Client: How does an antibody grip a helical surface where greasy side chains lie among charged ones, many of them acidic? The target is a pentatricopeptide repeat-containing protein from rosids.

Target sequence: MSDKNVLTWTAMVTGLAIHGRGKEAIRLLDLMRVCDVKPNAVTFSSLFSACCHAGLVEEGLGLFDNMKSKWDLEPNIQHYGCIVDLLGRAGHLNEAYEFIMGMPVKPDAILWRSLLSACNVHEDVVMVRRWGRSSSSYSQS

Starting antibody Fv: VH: QVQLVQSGGGVVQPGRSLKLSCLASGYTFTYQWMNWVKQRPGRGLEWIGRIFPSINLIHYNQDFKDRFTISRDKSKNTLYLQMNSLRPEDTAVYYCARLYNDGLADWGQGTLVTVSS VL: DIQMTQSPSTLSASVGDRVTITCKASENIDYALSWYQQKPGKAPKLLIYGASSLQTGVPSRFSGSGSGTDFTLTISSLQPDDFATYYCGQNGGPTLTFGQGTKVEVK

The predicted pose of the binder on its target:
Amino acid sequence: MSDKNVLTWTAMVTGLAIHGRGKEAIRLLDLMRVCDVKPNAVTFSSLFSACCHAGLVEEGLGLFDNMKSKWDLEPNIQHYGCIVDLLGRAGHLNEAYEFIMGMPVKPDAILWRSLLSACNVHEDVVMVRRWGRSSSSYSQS
Amino acid sequence: QVQLVQSGGGVVQPGRSLKLSCLASGYTFTYQWMNWVKQRPGRGLEWIGRIFPSINLIHYNQDFKDRFTISRDKSKNTLYLQMNSLRPEDTAVYYCARLYNDGLADWGQGTLVTVSS
Amino acid sequence: DIQMTQSPSTLSASVGDRVTITCKASENIDYALSWYQQKPGKAPKLLIYGASSLQTGVPSRFSGSGSGTDFTLTISSLQPDDFATYYCGQNGGPTLTFGQGTKVEVK
């Protein structure tokens, strides 16, 4: 049996994610631990994508919590963006906005666009008007 | 209807510890920033910190981060403030508060902590 | 951290007066400002959120205005129930800060 590295495991997670098999992708994290393969930042980005596509909001939030507590991985701006995406896709738009305003790293324009996209999907005109001004104050290249 | 019910206060000697509780109901506890606020007698409001309970993301006022710890129990919808190495200037009313719509929309009744010999 | 400077510290007024309280942020917080009322022995009560939006159950004589760094709370015609201490609070970043308070007392 050939030895699997983190790139192989992450590719498997990504493959499950794009096919909507989010719970199976999450279980691969447990298998990685059994096989002594430490997940990395890209592994968690793929796991969050799997949760978003499958609508697994609570599971995704739990993975974020475990990322710090179980794996000693510091979340980056992309991982904080995944929390925004999870909350936004589930229609928790005010909660996503307040999360962005309180997160420890400065939001970028991509993050604000993700929230505005979620507002448009859920047809929340008040939130689009309110938060459109905030996204324009965060310049982009 | 949102309710924040506080407990755990009292009179303690300097150098001792105390843990305050805040029981939340009437909303989804895990998806909203919860805050602790201190108010000394006759003084203004001083923010201690906040937690986003679902992911255990915590921010502190730097003045408190070395002695105070915010935590929660998601299954009990309860927010905690652990206060260590208490000093006389920690004598205050402590409030928990829920952030909603860019404001602290709901407040607990307050818990008095008295630190004296 | 974002500093909030509130003025005046104390204000003497009579019933029916127009009362204006100001709050200045040390950096741009867009509309992420709230106003609170506190009476002795009670928890603070949210009055205004998002700089100008009136919280449910708050009388229409209260109004908020401003954006960026300069904000104002106005009481159009002061009532006996309005003698209290007022605070601004900002939520424009990971930390939250309050102004030092404005005590509105009987003239």
């Amino acid at each position: 049996m050939s030895d699997k590295n983190v790139l192989t495991w992450t590719a498997m997670v990504t493959g499950l994610a794009i096919h909507g098999r989010g719970k199976e992708a999450i279980r691969l994290l447990d298998l990685m631990r059994v096989c002594d393969v430490k997940p990395n930042a890209v592994t968690f980005s793929s796991l969050f994508s799997a949760c978003c596509h499958a609508g697994l909001v609570e599971e995704g939030l739990g993975l974020f919590d475990n990322m710090k507590s179980k794996w000693d991985l510091e979340p980056n701006i992309q991982h904080y963006g995944c929390i925004v995406d999870l909350l936004g896709r589930a229609g928790h738009l005010n909660e996503a906005y307040e999360f962005i305003m309180g997160m420890p790293v400065k939001p970028d324009a991509i993050l604000w666009r993700s929230l505005l996209s979620a507002c448009n999907v859920h047809e929340d005109v008040v939130m689009v008007r309110r938060w459109g001004r905030s996204s324009s104050s965060y310049s982009q290249s | 209807q949102v309710q924040l019910v506080q407990s755990g206060g009292g009179v303690v000697q300097p150098g001792r510890s105390l843990k305050l509780s805040c029981l939340a109901s009437g909303y989804t506890f895990t998806y909203q920033w919860m805050n602790w606020v201190k108010q000394r007698p006759g003084r203004g409001l001083e923010w201690i910190g906040r937690i986003f309970p679902s992911i255990n993301l915590i921010h502190y006022n730097q003045d408190f981060k070395d002695r105070f710890t915010i935590s929660r129990d998601k299954s009990k919808n309860t927010l905690y403030l652990q206060m260590n190495s208490l000093r006389p200037e920690d004598t205050a009313v402590y409030y928990c508060a829920r952030l909603y719509n860019d404001g602290l929309a709901d407040w607990g009744q307050g818990t008095l902590v008295t630190v004296s010999s | 951290d974002i500093q909030m400077t509130q003025s005046p510290s104390t204000l003497s007024a009579s019933v029916g007066d127009r009362v204006t309280i100001t709050c200045k942020a040390s950096e741009n917080i867009d509309y992420a400002l709230s106003w609170y009322q506190q009476k002795p022995g009670k928890a603070p009560k949210l009055l205004i959120y998002g700089a100008s939006s009136l919280q449910t159950g708050v009388p229409s004589r209260f109004s908020g205005s401003g954006s960026g760094t300069d904000f104002t709370l106005t009481i159009s015609s002061l009532q006996p129930d309005d003698f209290a201490t007022y605070y601004c609070g900002q939520n424009g970043g990971p930390t939250l800060t309050f102004g030092q308070g404005t005590k509105v007392e009987v003239k």

Consultant: It has to cover the greasy parts while leaving the charges suitable partners. Nothing here is measured: the structures and all effects on binding are computed. Residues are numbered sequentially along each chain, and each variant is compared with the reference, the best design so far.

Client: Heavy-chain L99, in CDR-H3, rests against the target's E98. What does L99W do?

Consultant: It is predicted to be tolerated, with no clear gain, so the reference stays. Tryptophan keeps the contact and adds a hydrogen bond to E98, but heavy-chain H59 loses one elsewhere, so gains and losses may cancel.

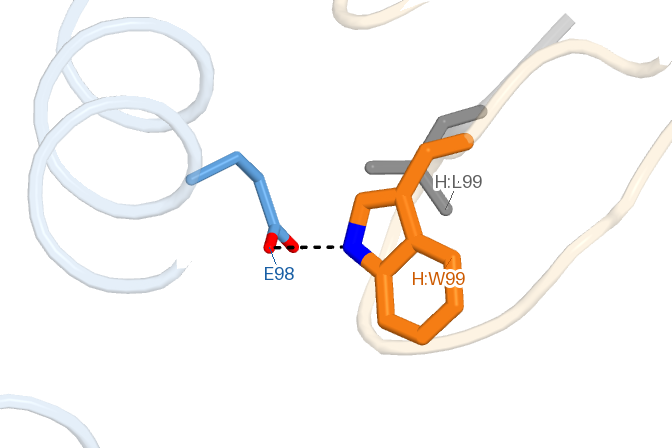
Heavy-chain L99W beside target E98, with the old side chain gray, the new one orange and the target's residues blue. Only one of the repeated predictions is pictured each time, with dashes for its possible hydrogen bonds; a bond that most other predictions lack is treated as absent in the text.

Client: In CDR-H1, heavy-chain Y31 hydrogen-bonds to target E58 and touches L61, L87, H92 and E95. Heavy-chain W33 lies against target E98, F99 and G102, bonding to the E98 backbone. What about Y31E with W33F?

Consultant: That ranks far worse, and no reliable complex emerges. Glutamate would face two acids, and phenylalanine lacks tryptophan's hydrogen-bond donor. Either could be responsible.

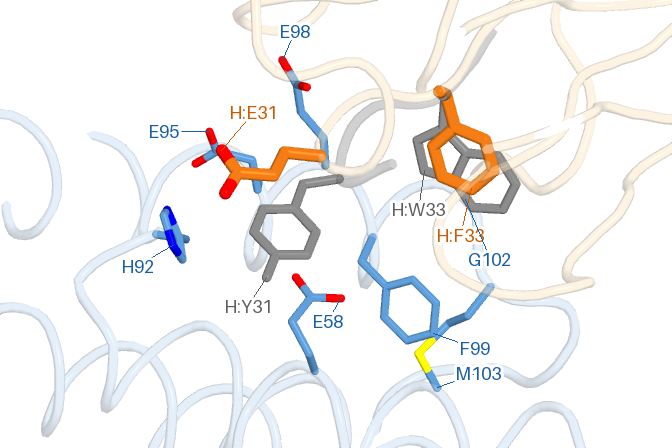
Heavy-chain Y31E and W33F, overlaid on the reference pose near target E58, E95, E98 and F99.

Client: Heavy-chain Y100 contacts target N94, while light-chain P94 only grazes target M101 through P104. Suppose they become Y100D and P94Y?

Consultant: The predicted effect is strongly negative, leaving the binding geometry uncertain. Aspartate may be repelled by target E98, or tyrosine may crowd the target's loop.

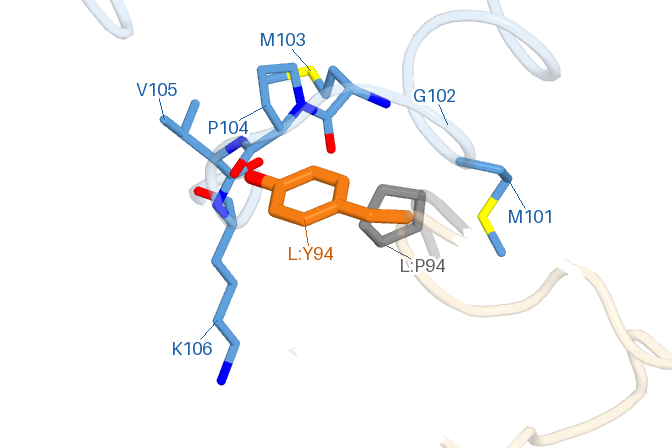
Light-chain P94Y, overlaid on the reference pose beside target M101 through K106.

Client: Heavy-chain I55, in CDR-H2, sits against target L61, F64 and F99. How does I55Y fare together with heavy-chain Y31N, at the position facing target E58 and E95?

Consultant: The pair is predicted to be very damaging, with no dependable placement of the antibody. Plausibly asparagine is too short to replace the ring's contacts, or tyrosine too bulky for that hydrophobic patch.

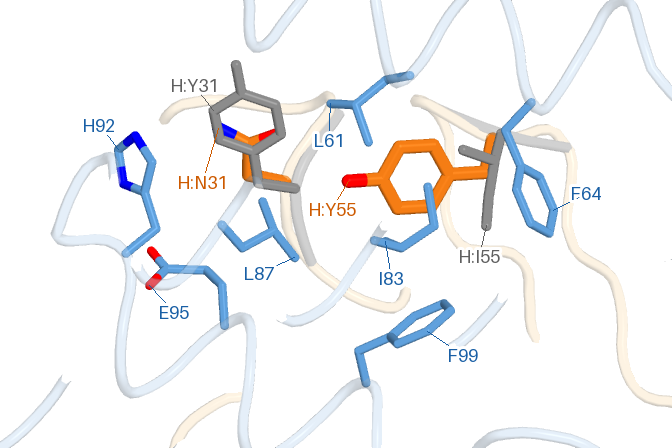
Heavy-chain Y31N and I55Y, overlaid on the reference pose near target L61, F64, E95 and F99.

Client: Heavy-chain S54 touches target L61, and heavy-chain Y100 touches target N94. What of S54A with Y100R?

Consultant: This ranks better and becomes the reference. Arginine forms a salt bridge with target E98, while alanine only brushes L61. The charge pairing is a plausible cause, though neither change appears alone.

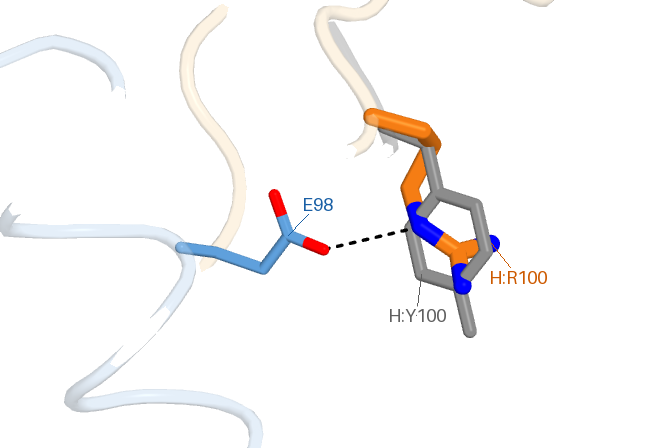
Heavy-chain Y100R beside target E98, with the old binder overlaid on the new pose.

Client: Heavy-chain L57 now meets target F64, Y80 and F99, and the backbone of heavy-chain N101 bonds to target E98. And with L57P and N101G?

Consultant: They are expected to reduce affinity and are dropped. Glycine retains the backbone bond, but proline reaches only F64. Lost hydrophobic coverage or a floppier CDR-H3 could account for it.

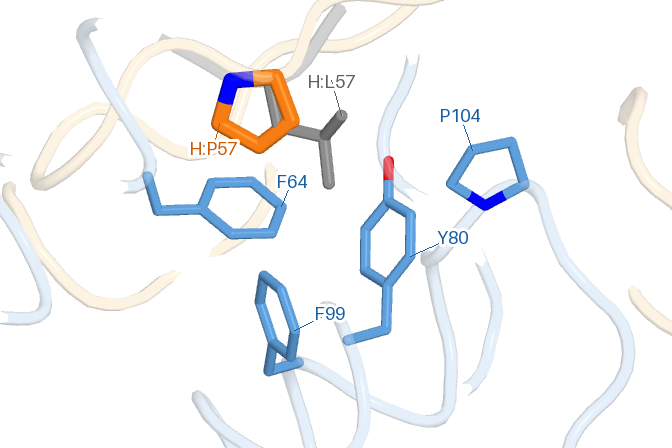
Heavy-chain L57P near target F64, Y80, F99 and P104.

Client: Heavy-chain R100 and N101 both engage target E98, through the salt bridge and the backbone bond. What follows from R100Y with N101D?

Consultant: The variant ranks much worse, and its docking cannot be trusted. It removes a positive charge and adds a negative one beside E98, which suggests repulsion.

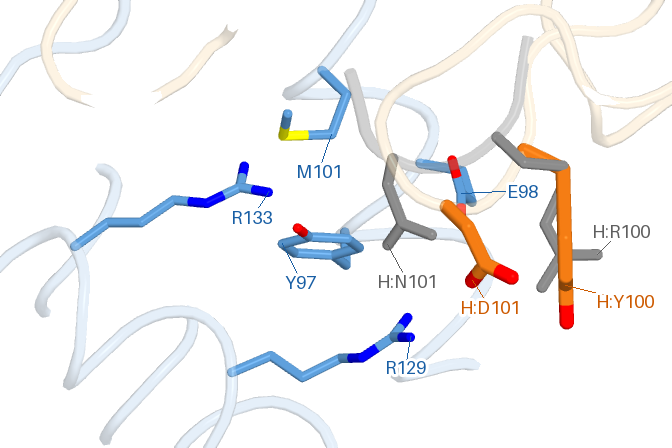
Heavy-chain R100Y and N101D, overlaid on the reference pose near target Y97, E98 and R133.

Client: In this reference, heavy-chain Y31 bonds to target E58 and leans on L61 and E95. What does Y31R do?

Consultant: It is expected to enhance affinity and is carried forward. Arginine makes salt bridges to both E58 and E95 while lying against L61 and H92. Its long stem and charged tip seem to suit this mixed patch. Heavy-chain K74 also gains a salt bridge to target D65.

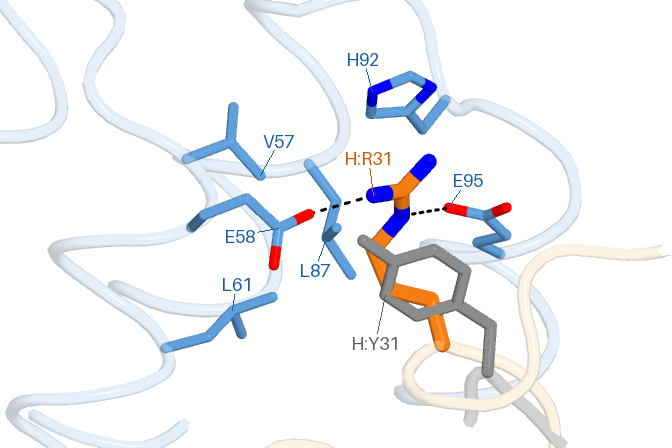
Heavy-chain Y31R among target E58, L61, H92 and E95.

Client: Heavy-chain R100 still pairs with target E98, and heavy-chain N101 bonds to both E98 and target R130. How about R100F with N101S?

Consultant: The predicted effect is positive, making this the new reference. Phenylalanine settles against target N94, and serine hydrogen-bonds to N94 while keeping the backbone bond to E98. The salt bridge is therefore dispensable here; a better fit around N94 may outweigh it, though the credit cannot be divided.

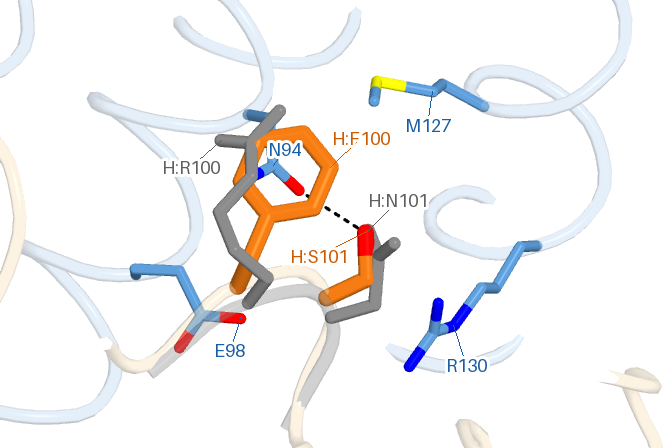
Heavy-chain R100F and N101S near target N94, E98 and R130.

Client: Heavy-chain D102 bonds to and rests on target Y97, and forms a salt bridge with R130. Its backbone bonds to target E98, whose like charge lies close. What about D102E?

Consultant: It ranks worse. Glutamate keeps those bonds, but heavy-chain S101 loses its bond to target N94, and light-chain N91 loses one to target E98. The extra length probably disturbs its neighbors.

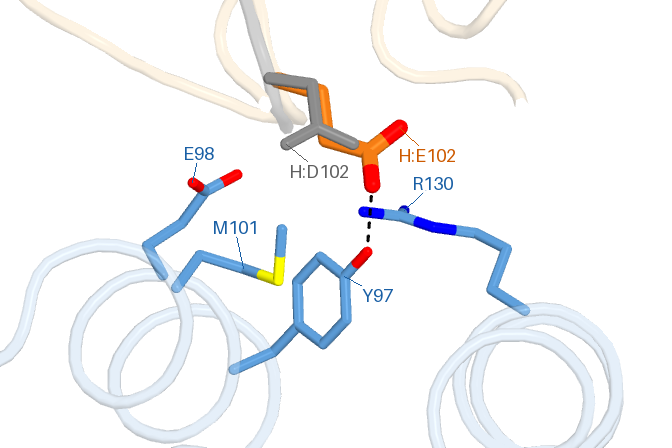
Heavy-chain D102E near target Y97, E98 and R130.

Client: Heavy-chain R31 bridges target E58 and E95, and heavy-chain L99 touches target E98. Suppose R31Y comes with L99R?

Consultant: That is predicted to be severely damaging, with no credible bound arrangement. Tyrosine cannot form the salt bridges, and arginine may fit poorly at 99 despite the acid nearby.

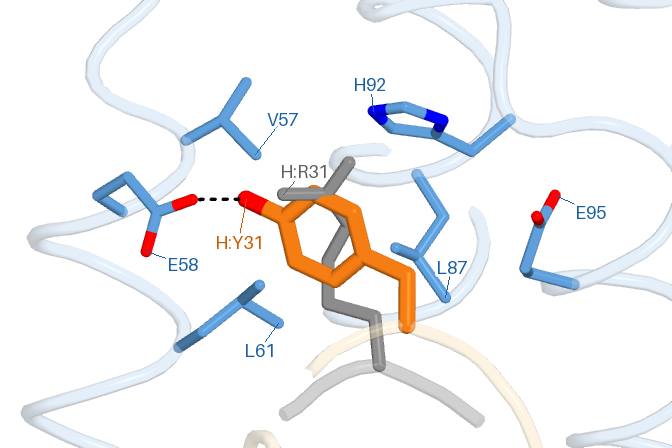
Heavy-chain R31Y near target E58, L61, H92 and E95.

Client: Light-chain G93, in CDR-L3, scarcely reaches target M101. What does G93E do?

Consultant: It ranks about level and is not kept. Glutamate also just skims M101, so this position probably contributes little.

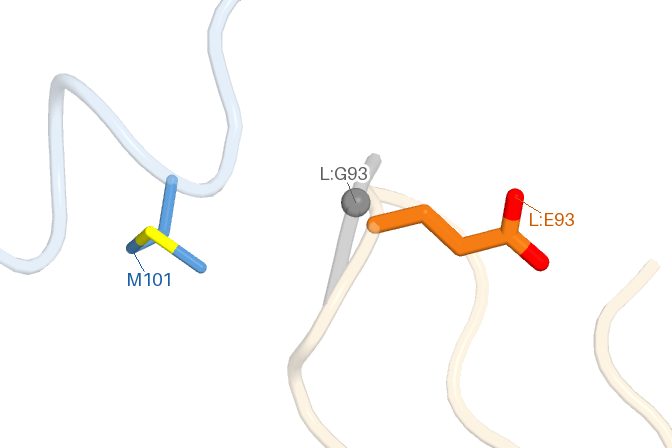
Light-chain G93E beside target M101.

Client: Heavy-chain A54 now rests on target L61, near heavy-chain R31 and its two acidic partners. How do R31F and A54V fare?

Consultant: They are expected to reduce affinity sharply. Phenylalanine contacts target L61 and H92 but pairs with neither acid, while valine still touches L61. The lost salt bridges are the likelier cause, though valine may contribute.

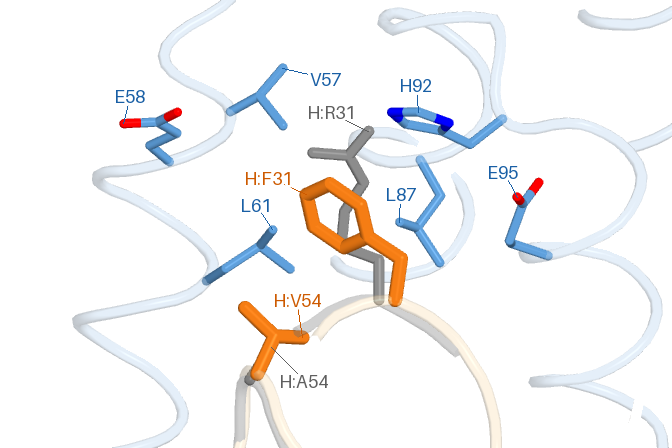
Heavy-chain R31F and A54V near target E58, L61, H92 and E95.

Client: What about heavy-chain R31Y, at that same acidic pair, with P94G at the light-chain proline that skirts target M101 through M103?

Consultant: The predicted effect is negative. The antibody shifts, tyrosine offers a hydrogen bond to target E58 in place of the salt bridges, and glycine makes little contact. This fits a preference for arginine at 31, although glycine may also loosen its loop.

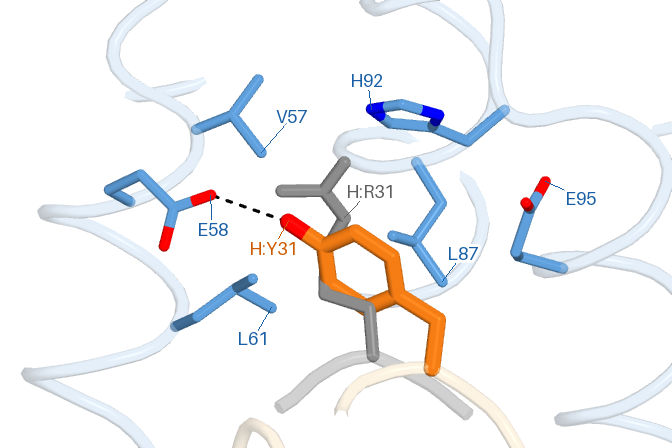
Heavy-chain R31Y among target E58, L61, L87, H92 and E95.

Client: Heavy-chain D102 holds target Y97 and R130, and light-chain P94 remains at the fringe. What happens with D102V and P94M?

Consultant: The variant ranks worse. Methionine gains contact with target M103 and P104, but valine gives up the Y97 hydrogen bond and the R130 salt bridge. The neighboring bonds lost with D102E vanish too, suggesting that aspartate helps organize this region.

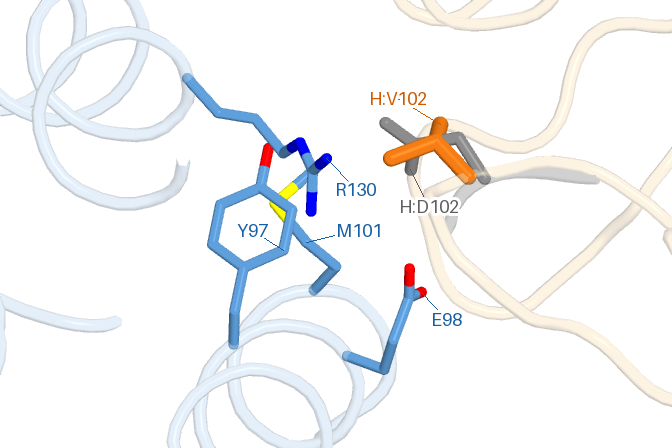
Heavy-chain D102V near target Y97, E98 and R130.

Client: Which design comes out best overall?

Consultant: The one carrying heavy-chain Y31R, S54A, Y100F and N101S. It ranks far better than the start, with a confidently predicted interface.

Its sequence: VH: QVQLVQSGGGVVQPGRSLKLSCLASGYTFTRQWMNWVKQRPGRGLEWIGRIFPAINLIHYNQDFKDRFTISRDKSKNTLYLQMNSLRPEDTAVYYCARLFSDGLADWGQGTLVTVSS VL: DIQMTQSPSTLSASVGDRVTITCKASENIDYALSWYQQKPGKAPKLLIYGASSLQTGVPSRFSGSGSGTDFTLTISSLQPDDFATYYCGQNGGPTLTFGQGTKVEVK

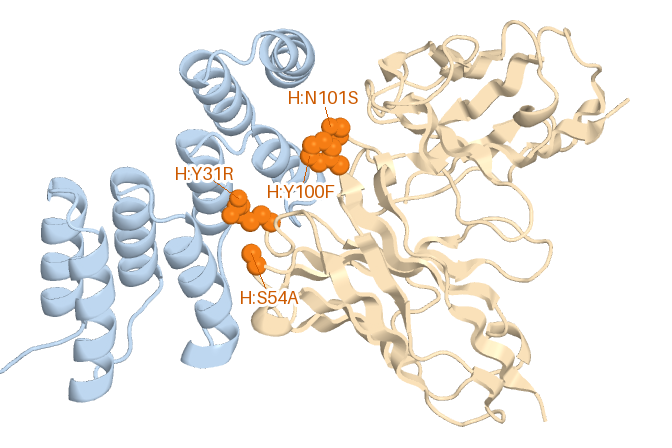
The final complex, with the target pale blue, the binder pale orange and the changed side chains as orange spheres.

Client: So what does this target want from a binder?

Consultant: The predictions favor arginine at heavy-chain 31, between target E58 and E95, and aspartate at heavy-chain 102, serving target Y97 and R130. Heavy-chain F100 and S101 together suit target N94. Heavy-chain F52, A54, I55 and L57 provide hydrophobic cover for target L61, F64 and F99, while heavy-chain W33 bonds to the target's E98 backbone and framework R72 and K74 pair with target D65.

The predictions argue against losing the positive charge at heavy-chain 31 or lengthening the acid at 102. More tentatively, since these changes come in pairs, avoid new acids at heavy-chain 31, 100 or 101, a bulky ring at 55, proline at 57, arginine at 99 and valine at 102.